An exposed leucine, followed directly by an isoleucine, stands out in a loop of this target, a glutaredoxin from a Rickettsiales bacterium. Glutaredoxins are small enzymes that reduce disulfide bonds. Around the greasy pair lie a lysine, a glutamate, a second isoleucine and an acidic turn containing a glycine. The binder is a 94-residue helical minibinder.

Target sequence: MKKISIFTSLICPYCTTAKKVLVEQGHDYREIIVDGDQNSKNIMIKKSGGRKTVPQIFIDDFHIGGCEDLINAVNTGFFDKKINEK

Starting binder sequence: DIAEARLLEALIEKTDDPEILIRLIFGVYREAEEAKEEGDIEELEIAIKVLRKARKKAKRQAKKDPVNREYLEKIAKVIRNMLKETKKMLKAAQ

Computed backbone of the complex, before any changes:
Amino acid sequence: MKKISIFTSLICPYCTTAKKVLVEQGHDYREIIVDGDQNSKNIMIKKSGGRKTVPQIFIDDFHIGGCEDLINAVNTGFFDKKINEK
Amino acid sequence: DIAEARLLEALIEKTDDPEILIRLIFGVYREAEEAKEEGDIEELEIAIKVLRKARKKAKRQAKKDPVNREYLEKIAKVIRNMLKETKKMLKAAQ
Repeated sequence: MKKISIFTSLICPYCTTAKKVLVEQGHDYREIIVDGDQNSKNIMIKKSGGRKTVPQIFIDDFHIGGCEDLINAVNTGFFDKKINEK
Repeated sequence: DIAEARLLEALIEKTDDPEILIRLIFGVYREAEEAKEEGDIEELEIAIKVLRKARKKAKRQAKKDPVNREYLEKIAKVIRNMLKETKKMLKAAQ
């Protein structure tokens, strides 16, 4: 079963939007709050290939991107393709 | 600066709104990051004291406010992480 992760901050309207999109699509996710947590922030940067902002959304180790990338992936069917791959 | 950190401390003591609390805590942490860049040990020590008080406040408020309990517990965890990082900043500056 593929796992969805989202890196967030407590002061982040785009993070709220991204979580809402995931819920509307019927997906569970693990939220990783990076505020004051340099280790989690560093993991996000490494996994995203250098992205320093939140949110960042992953399916297992595959980087979907930020909030706009998530919305585009959902709207084009790409998200469903990635979550349902083998 | 120290004056800004003291102002943030006073505002943290007065607020009961978790949304205001978390924004003030981010303000204290930003002041700590600036103090690190300047080597200002006194301001780093003040920031640690303020963050400790803020964490205690968030935990007490979570017990009294079931509507906001989960959010306040997340705030307390964020402050705990900020304390760990700010103590590292202080040690590195010494």

Complexes and verdicts alike are computed: each candidate is judged by how its modelled interface with the target rates, not by a measurement, and whether any of them really binds is unknown.

The leucine is target Leu10 and its neighbor is Ile11. In the starting model, binder helices 2 and 4 face the site. From helix 2, Ile22 covers Leu10 and Ile11, Arg23 lies against Ile11, and Phe26 touches Ile11 and Asp35. From helix 4, Lys74 contacts Leu10 and Ile33 and forms a salt bridge with Glu31, Val78 meets Leu10 and Asp35, and Asn81 sits against Gly36 and Asp37. This design is the first reference.

Candidate 1: Tyr29 to His

Tyr29, on binder helix 2, only grazes target Gly36 in the reference. The swap replaces its phenol with a smaller, more polar ring. It is expected to hurt, and the reference stays as it is. His29 has no lasting target contact, and two contacts elsewhere disappear: Arg23 with Ile11 and Lys74 with Leu10. Binder Glu85 gains a hydrogen bond to the backbone of target Gln38, which evidently does not compensate. The smaller ring probably reaches the target less well.

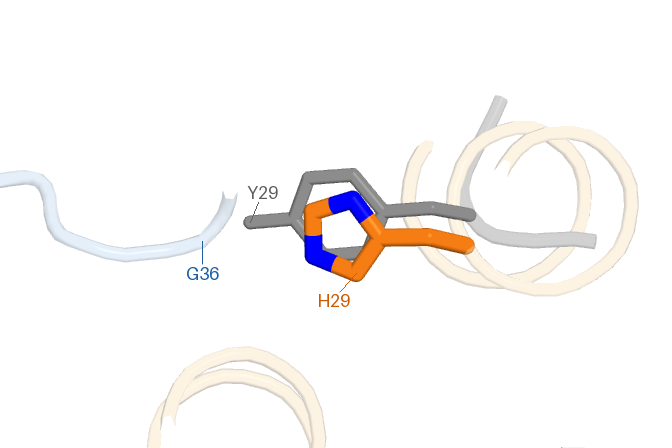
Close-up of Tyr29 to His near target Gly36, with the old side chain in gray, the new one in orange and the target in blue. Here and below, any dashes link polar atoms that lie close in one sampled model; the text follows the consensus of the predictions, so the two can differ.

Candidate 2: Leu7 to Phe

Leu7 is on binder helix 1 and has no steady contact with the target. The swap puts a larger aromatic side chain there. Predicted affinity stays about level, so the reference is kept. Phe7 does not reach the target either, which probably explains the small effect. The model also loses contacts from Ile22 and Lys74 to Leu10 and from Arg23 to Ile11, and the level result leaves those losses unexplained.

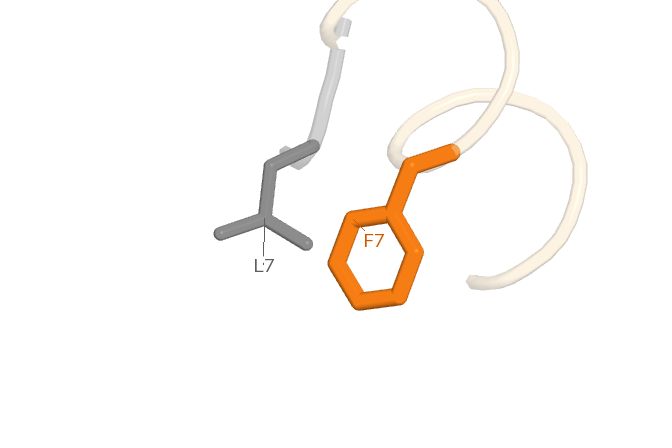
Close-up of Leu7 to Phe, with the old binder laid onto the new pose and no target residue close enough to be drawn.

Candidate 3: Ile22 to Ala, Glu42 to Arg, Tyr71 to Phe

Three swaps come together. On helix 2, Ile22 covers Leu10 and Ile11; on helix 3, Glu42 touches nothing on the target; on helix 4, Tyr71 just brushes Leu10. The modelled interaction gets stronger, and all three swaps carry forward into the new reference. Ala22 keeps Ile11 only, Arg42 still makes no contact, and Phe71 now rests against Leu10. Phe26 also gains Leu10 and Tyr29 gains Gly36, while Lys74 loses Leu10. A smaller residue at 22 may let neighboring rings settle closer to the loop, but the trial cannot divide the credit.

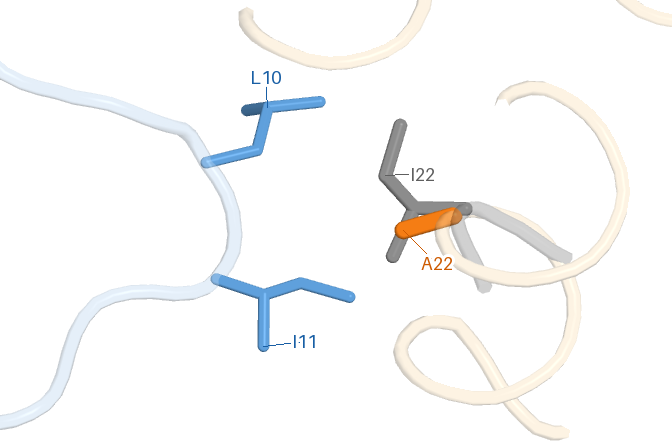
Close-up of Ile22 to Ala beside target Leu10 and Ile11.

Candidate 4: Met82 to Phe

Met82, toward the end of helix 4, makes only marginal contact with target Gly36. The swap exchanges a flexible side chain for a flat aromatic one. It is computed to be favorable, and Phe82 joins the reference. The ring lies against Asp35 and Gly36, and neighboring Asn81 gains a hydrogen bond to the backbone of Asp35. Tyr29 loses Gly36 and Asn81 loses Asp37. The broader nonpolar surface at 82 is the likely benefit.

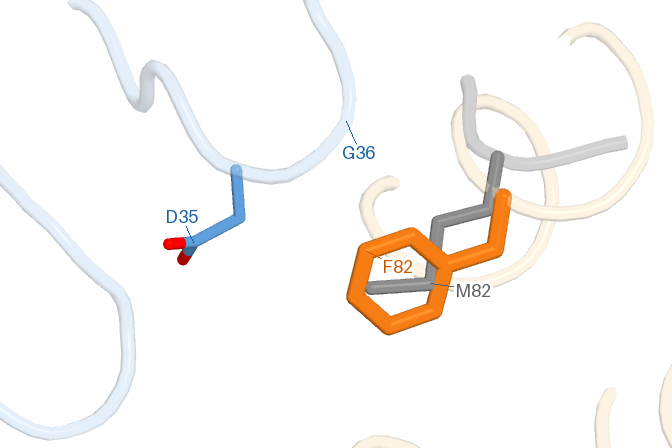
Close-up of Met82 to Phe beside target Asp35 and Gly36.

Candidate 5: Ile75 to Pro, Val78 to Gly, Phe82 to Ser

All three positions are on helix 4. In the reference, Ile75 touches Leu10, Val78 touches Leu10 and Asp35, and Phe82 covers Asp35 and Gly36. Together the swaps are expected to hurt badly, and none is kept. The model no longer places the binder reliably, so new contacts cannot be read. Proline and glycine both tend to disrupt helices, and all three swaps remove nonpolar bulk, but the damage cannot be assigned to any one of them.

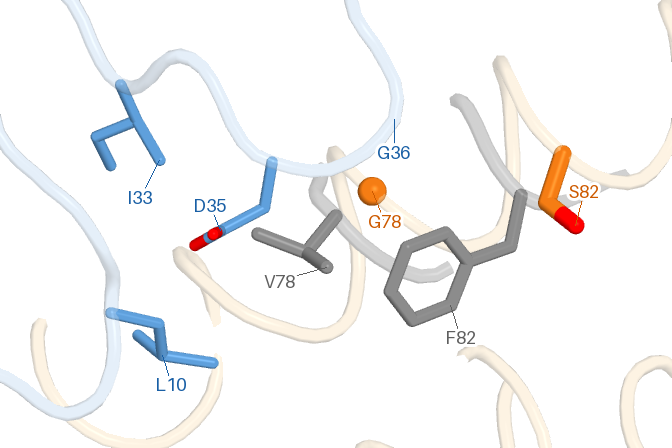
Close-up of Val78 to Gly and Phe82 to Ser, laid onto the earlier design's pose, near target Leu10, Ile33, Asp35 and Gly36.

Candidate 6: Lys74 to Glu

Lys74 on helix 4 forms a salt bridge with target Glu31 and lies along Ile33, although target Lys19, of like charge, is also close. The swap reverses its charge. Predicted affinity falls sharply, and Lys74 stays in the reference. Glu74 still touches Ile33 but now sits near Glu31 with the same negative charge; Ala22 gains Leu10. Trading an attraction for a repulsion is the likely reason.

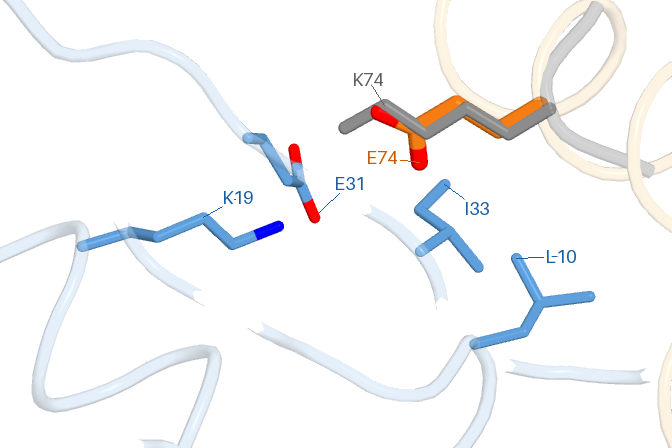
Close-up of Lys74 to Glu among target Leu10, Lys19, Glu31 and Ile33.

Candidate 7: Phe71 to Leu, Lys74 to Phe, Val78 to Ile

Three more helix 4 positions change at once. Phe71 rests on Leu10, Lys74 pairs with Glu31 and touches Ile33, and Val78 meets Leu10 and Asp35. The combination is computed to be strongly unfavorable, and the reference is unchanged. No dependable placement emerges for the new side chains. Losing the positive charge at 74 may contribute, but this trial does not separate the three.

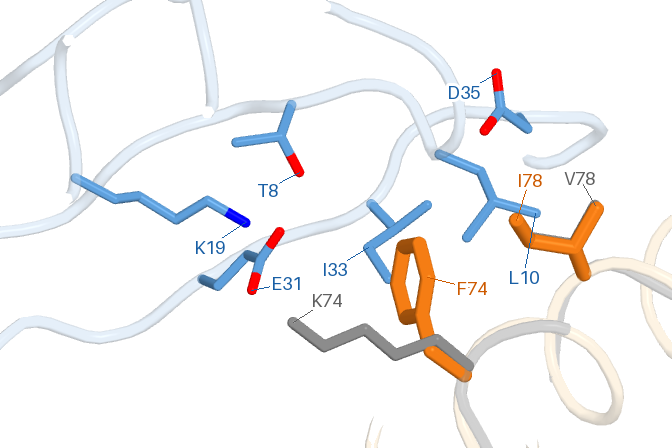
Close-up of Lys74 to Phe and Val78 to Ile, laid onto the earlier design's pose, near target Leu10, Glu31, Ile33 and Asp35.

Candidate 8: Lys77 to Tyr

Lys77, also on helix 4, has no steady target contact. The swap replaces a charged chain with an aromatic one. This one is expected to help, and Tyr77 enters the reference. The new ring lies against Ile33, a nonpolar partner that suits an aromatic side chain and probably accounts for the gain.

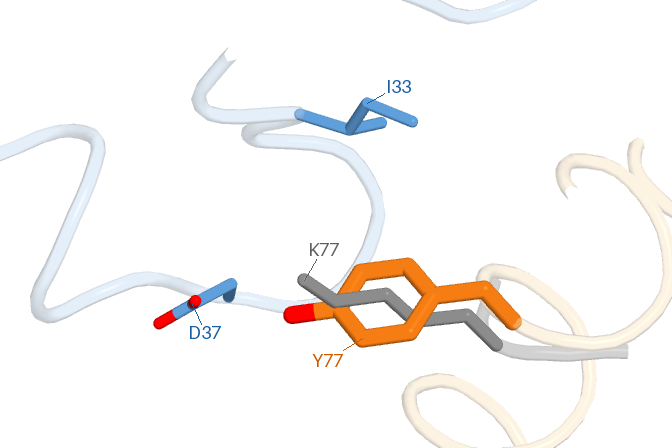
Close-up of Lys77 to Tyr near target Ile33 and Asp37.

Candidate 9: Glu19 to Tyr

Glu19, near the start of helix 2, makes no steady contact with the target. The swap removes a negative charge and adds a ring. The modelled interaction is essentially unchanged, and Glu19 stays. Tyr19 reaches nothing on the target, which fits a neutral result, though Arg23 loses its contact with Ile11.

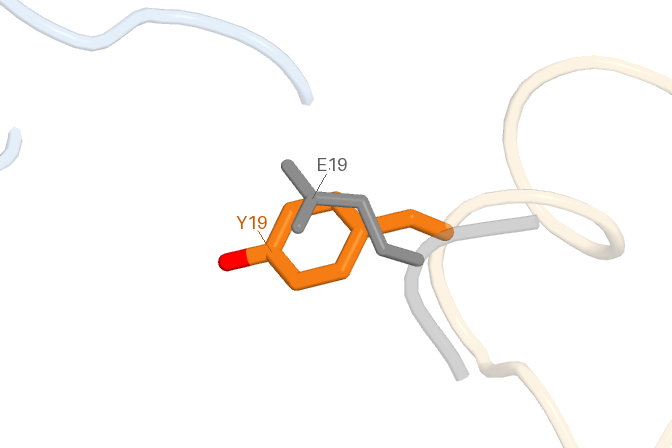
Close-up of Glu19 to Tyr, with no target residue close enough to be drawn.

Candidate 10: Lys74 to Phe

This swap, part of an earlier combination, now stands alone. Lys74 still pairs with Glu31, touches Ile33 and sits near Lys19. Its replacement makes the modelled interaction much weaker, and the lysine is retained. The pose of Phe74 is too uncertain to give contacts. A neutral ring cannot form the salt bridge with Glu31, a likely part of the loss.

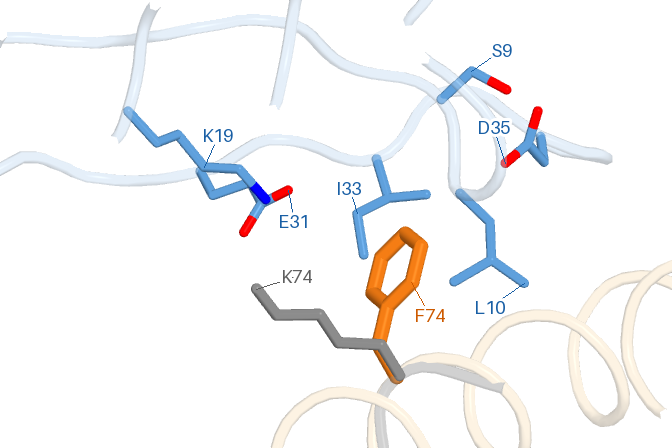
Close-up of Lys74 to Phe, laid onto the earlier design's pose, near target Leu10, Lys19, Glu31 and Ile33.

Candidate 11: Ala5 to Leu, Phe26 to Leu, Tyr77 to Lys

Ala5 on helix 1 touches nothing on the target, Phe26 on helix 2 covers Leu10, Ile11 and Asp35, and Tyr77 on helix 4 touches Ile33. Predicted affinity falls with the three swaps together, and the reference holds. Leu5 makes no contact, Leu26 keeps only Ile11, and Lys77 loses Ile33. Less aromatic contact is a plausible cause. Candidate 8 already favors Tyr over Lys at 77, but the share due to Leu26 remains unknown.

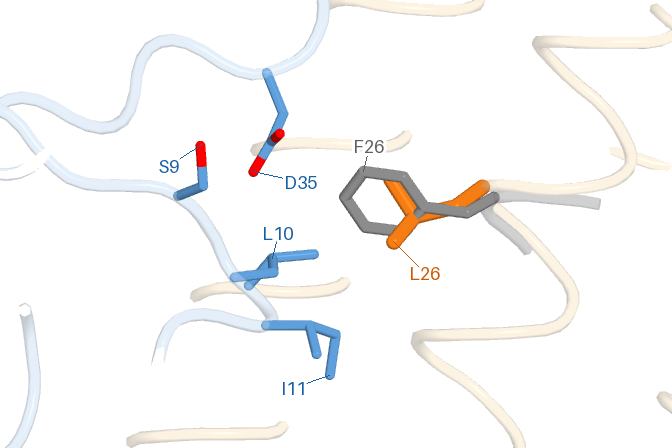
Close-up of Phe26 to Leu near target Leu10, Ile11 and Asp35.

Candidate 12: Ile75 to Phe

Ile75 on helix 4 rests against Leu10. The swap keeps the position nonpolar but makes it larger and aromatic. It is computed to be neither favorable nor unfavorable, so Ile75 stays. Phe75 also touches Leu10, suggesting that either nonpolar side chain can serve there.

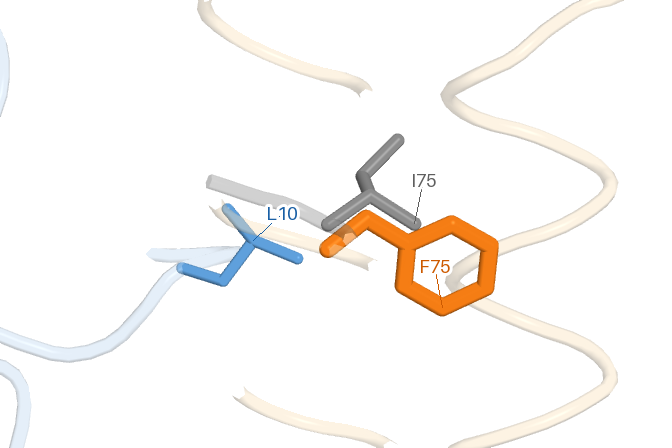
Close-up of Ile75 to Phe beside target Leu10.

Candidate 13: Phe71 to Tyr

Phe71 on helix 4 lies against Leu10. The swap adds one hydroxyl, restoring the starting residue. It is expected to hurt, and Phe71 remains. Tyr71 still touches Leu10, so the listed contacts do not explain the drop; a polar group beside a greasy leucine is one possible cost.

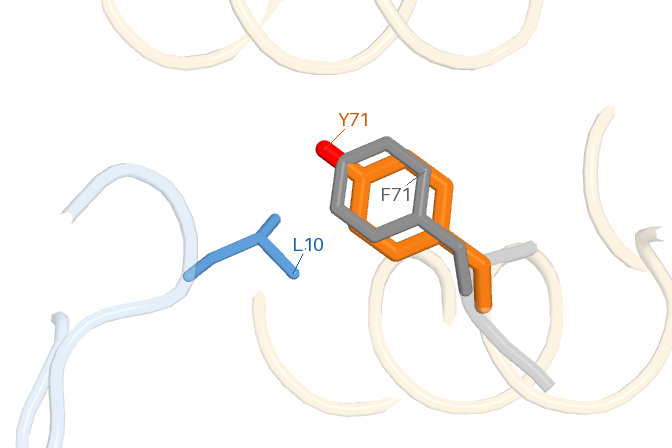
Close-up of Phe71 to Tyr beside target Leu10.

Candidate 14: Phe82 to Tyr

Phe82 covers Asp35 and Gly36. Here too the swap adds only a hydroxyl. The modelled interaction weakens greatly, and Phe82 is kept. Tyr82 touches the same two residues, so contacts alone give no explanation. The added polar group may be poorly accommodated.

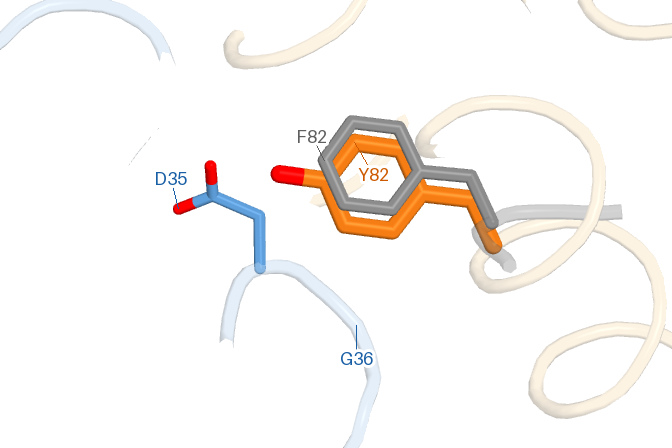
Close-up of Phe82 to Tyr beside target Asp35 and Gly36.

Candidate 15: Phe82 to Asn

The same ring, against Asp35 and Gly36, gives way to a small polar amide. Predicted affinity drops steeply, leaving the reference as before. Asn82 has no trustworthy position in the model. Loss of the large nonpolar surface is the probable reason.

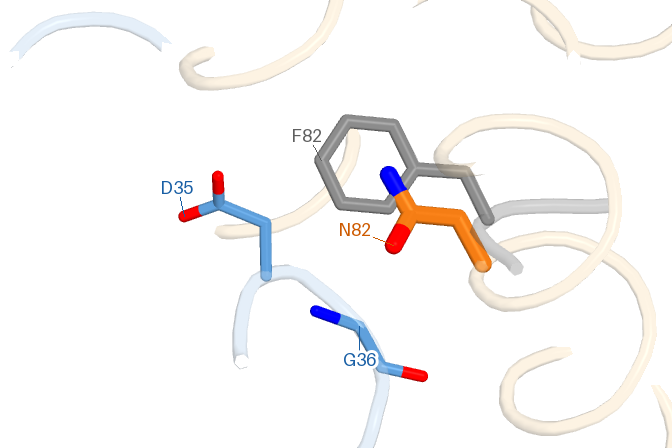
Close-up of Phe82 to Asn near target Asp35 and Gly36.

Candidate 16: Phe26 to Tyr

Phe26 on helix 2 touches Leu10, Ile11 and Asp35. The swap retains the ring and adds a hydroxyl. It is computed to be strongly unfavorable, and Phe26 stays. Yet Tyr26 keeps all three contacts and gains hydrogen bonds to Asp35 and to the backbone of Leu10. The contacts therefore do not explain the result; the cost of burying a polar group may outweigh those bonds.

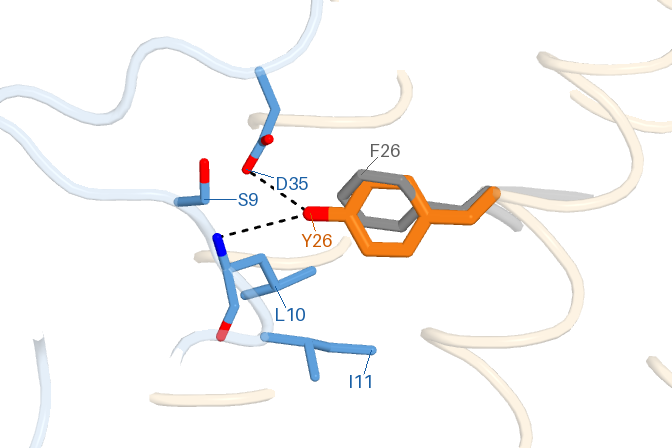
Close-up of Phe26 to Tyr near target Leu10, Ile11 and Asp35.

Candidate 17: Asn81 to Glu

Asn81 on helix 4 hydrogen-bonds to the backbone of Asp35 and touches Gly36. The swap replaces a neutral amide with a negative charge. It is expected to hurt severely, and Asn81 is retained. Glu81 still touches Gly36 but loses the hydrogen bond and lies near Asp37, which is also negative. Repulsion there, along with the lost bond, likely explains the fall.

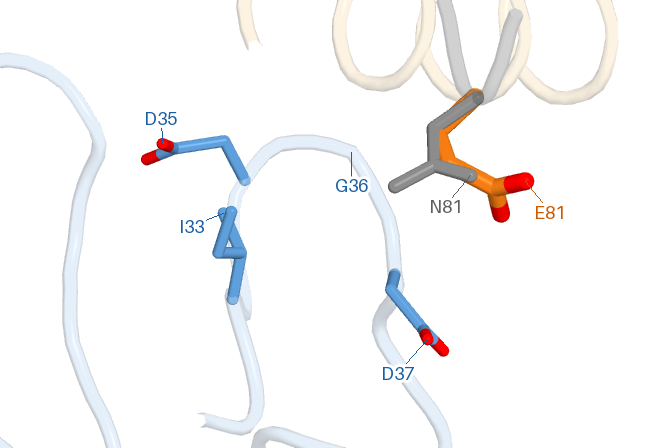
Close-up of Asn81 to Glu near target Asp35, Gly36 and Asp37.

What this target wants from a binder

The best design is the reference left standing after candidate 17. It carries Ala22, Arg42, Phe71, Tyr77 and Phe82, and its predicted affinity is far above that of the start.

Final binder sequence: DIAEARLLEALIEKTDDPEILARLIFGVYREAEEAKEEGDIRELEIAIKVLRKARKKAKRQAKKDPVNREFLEKIAYVIRNFLKETKKMLKAAQ

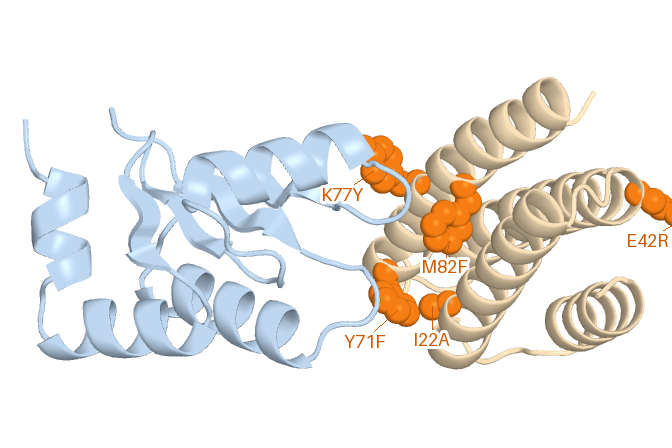
The whole final complex, with the target in pale blue, the binder in pale orange and the side chains that differ from the start as orange spheres.

The predictions favor a nonpolar patch over Leu10 and Ile11, built from helices 2 and 4. Phe is preferred to Tyr at 26 and 71, even where Tyr adds hydrogen bonds. Position 75 accepts Ile or Phe. Ala22 and Val78 belong to the contact surface, but their changes were only tried in combination, so their individual preferences remain open.

Position 74 calls for a positive side chain facing Glu31; Lys serves, while Glu and Phe each cost much predicted affinity. At 77, Tyr against Ile33 is favored over Lys. Beside the acidic turn, position 82 favors Phe over Met, Tyr or Asn, and position 81 favors neutral Asn over Glu.

The predictions advise against negative charge facing Glu31 or Asp37, and against polar groups added to the rings at 26, 71 and 82. Swaps at 7 and 19, away from the target, change little. A retained contact, or even a new hydrogen bond, does not guarantee a better predicted interface.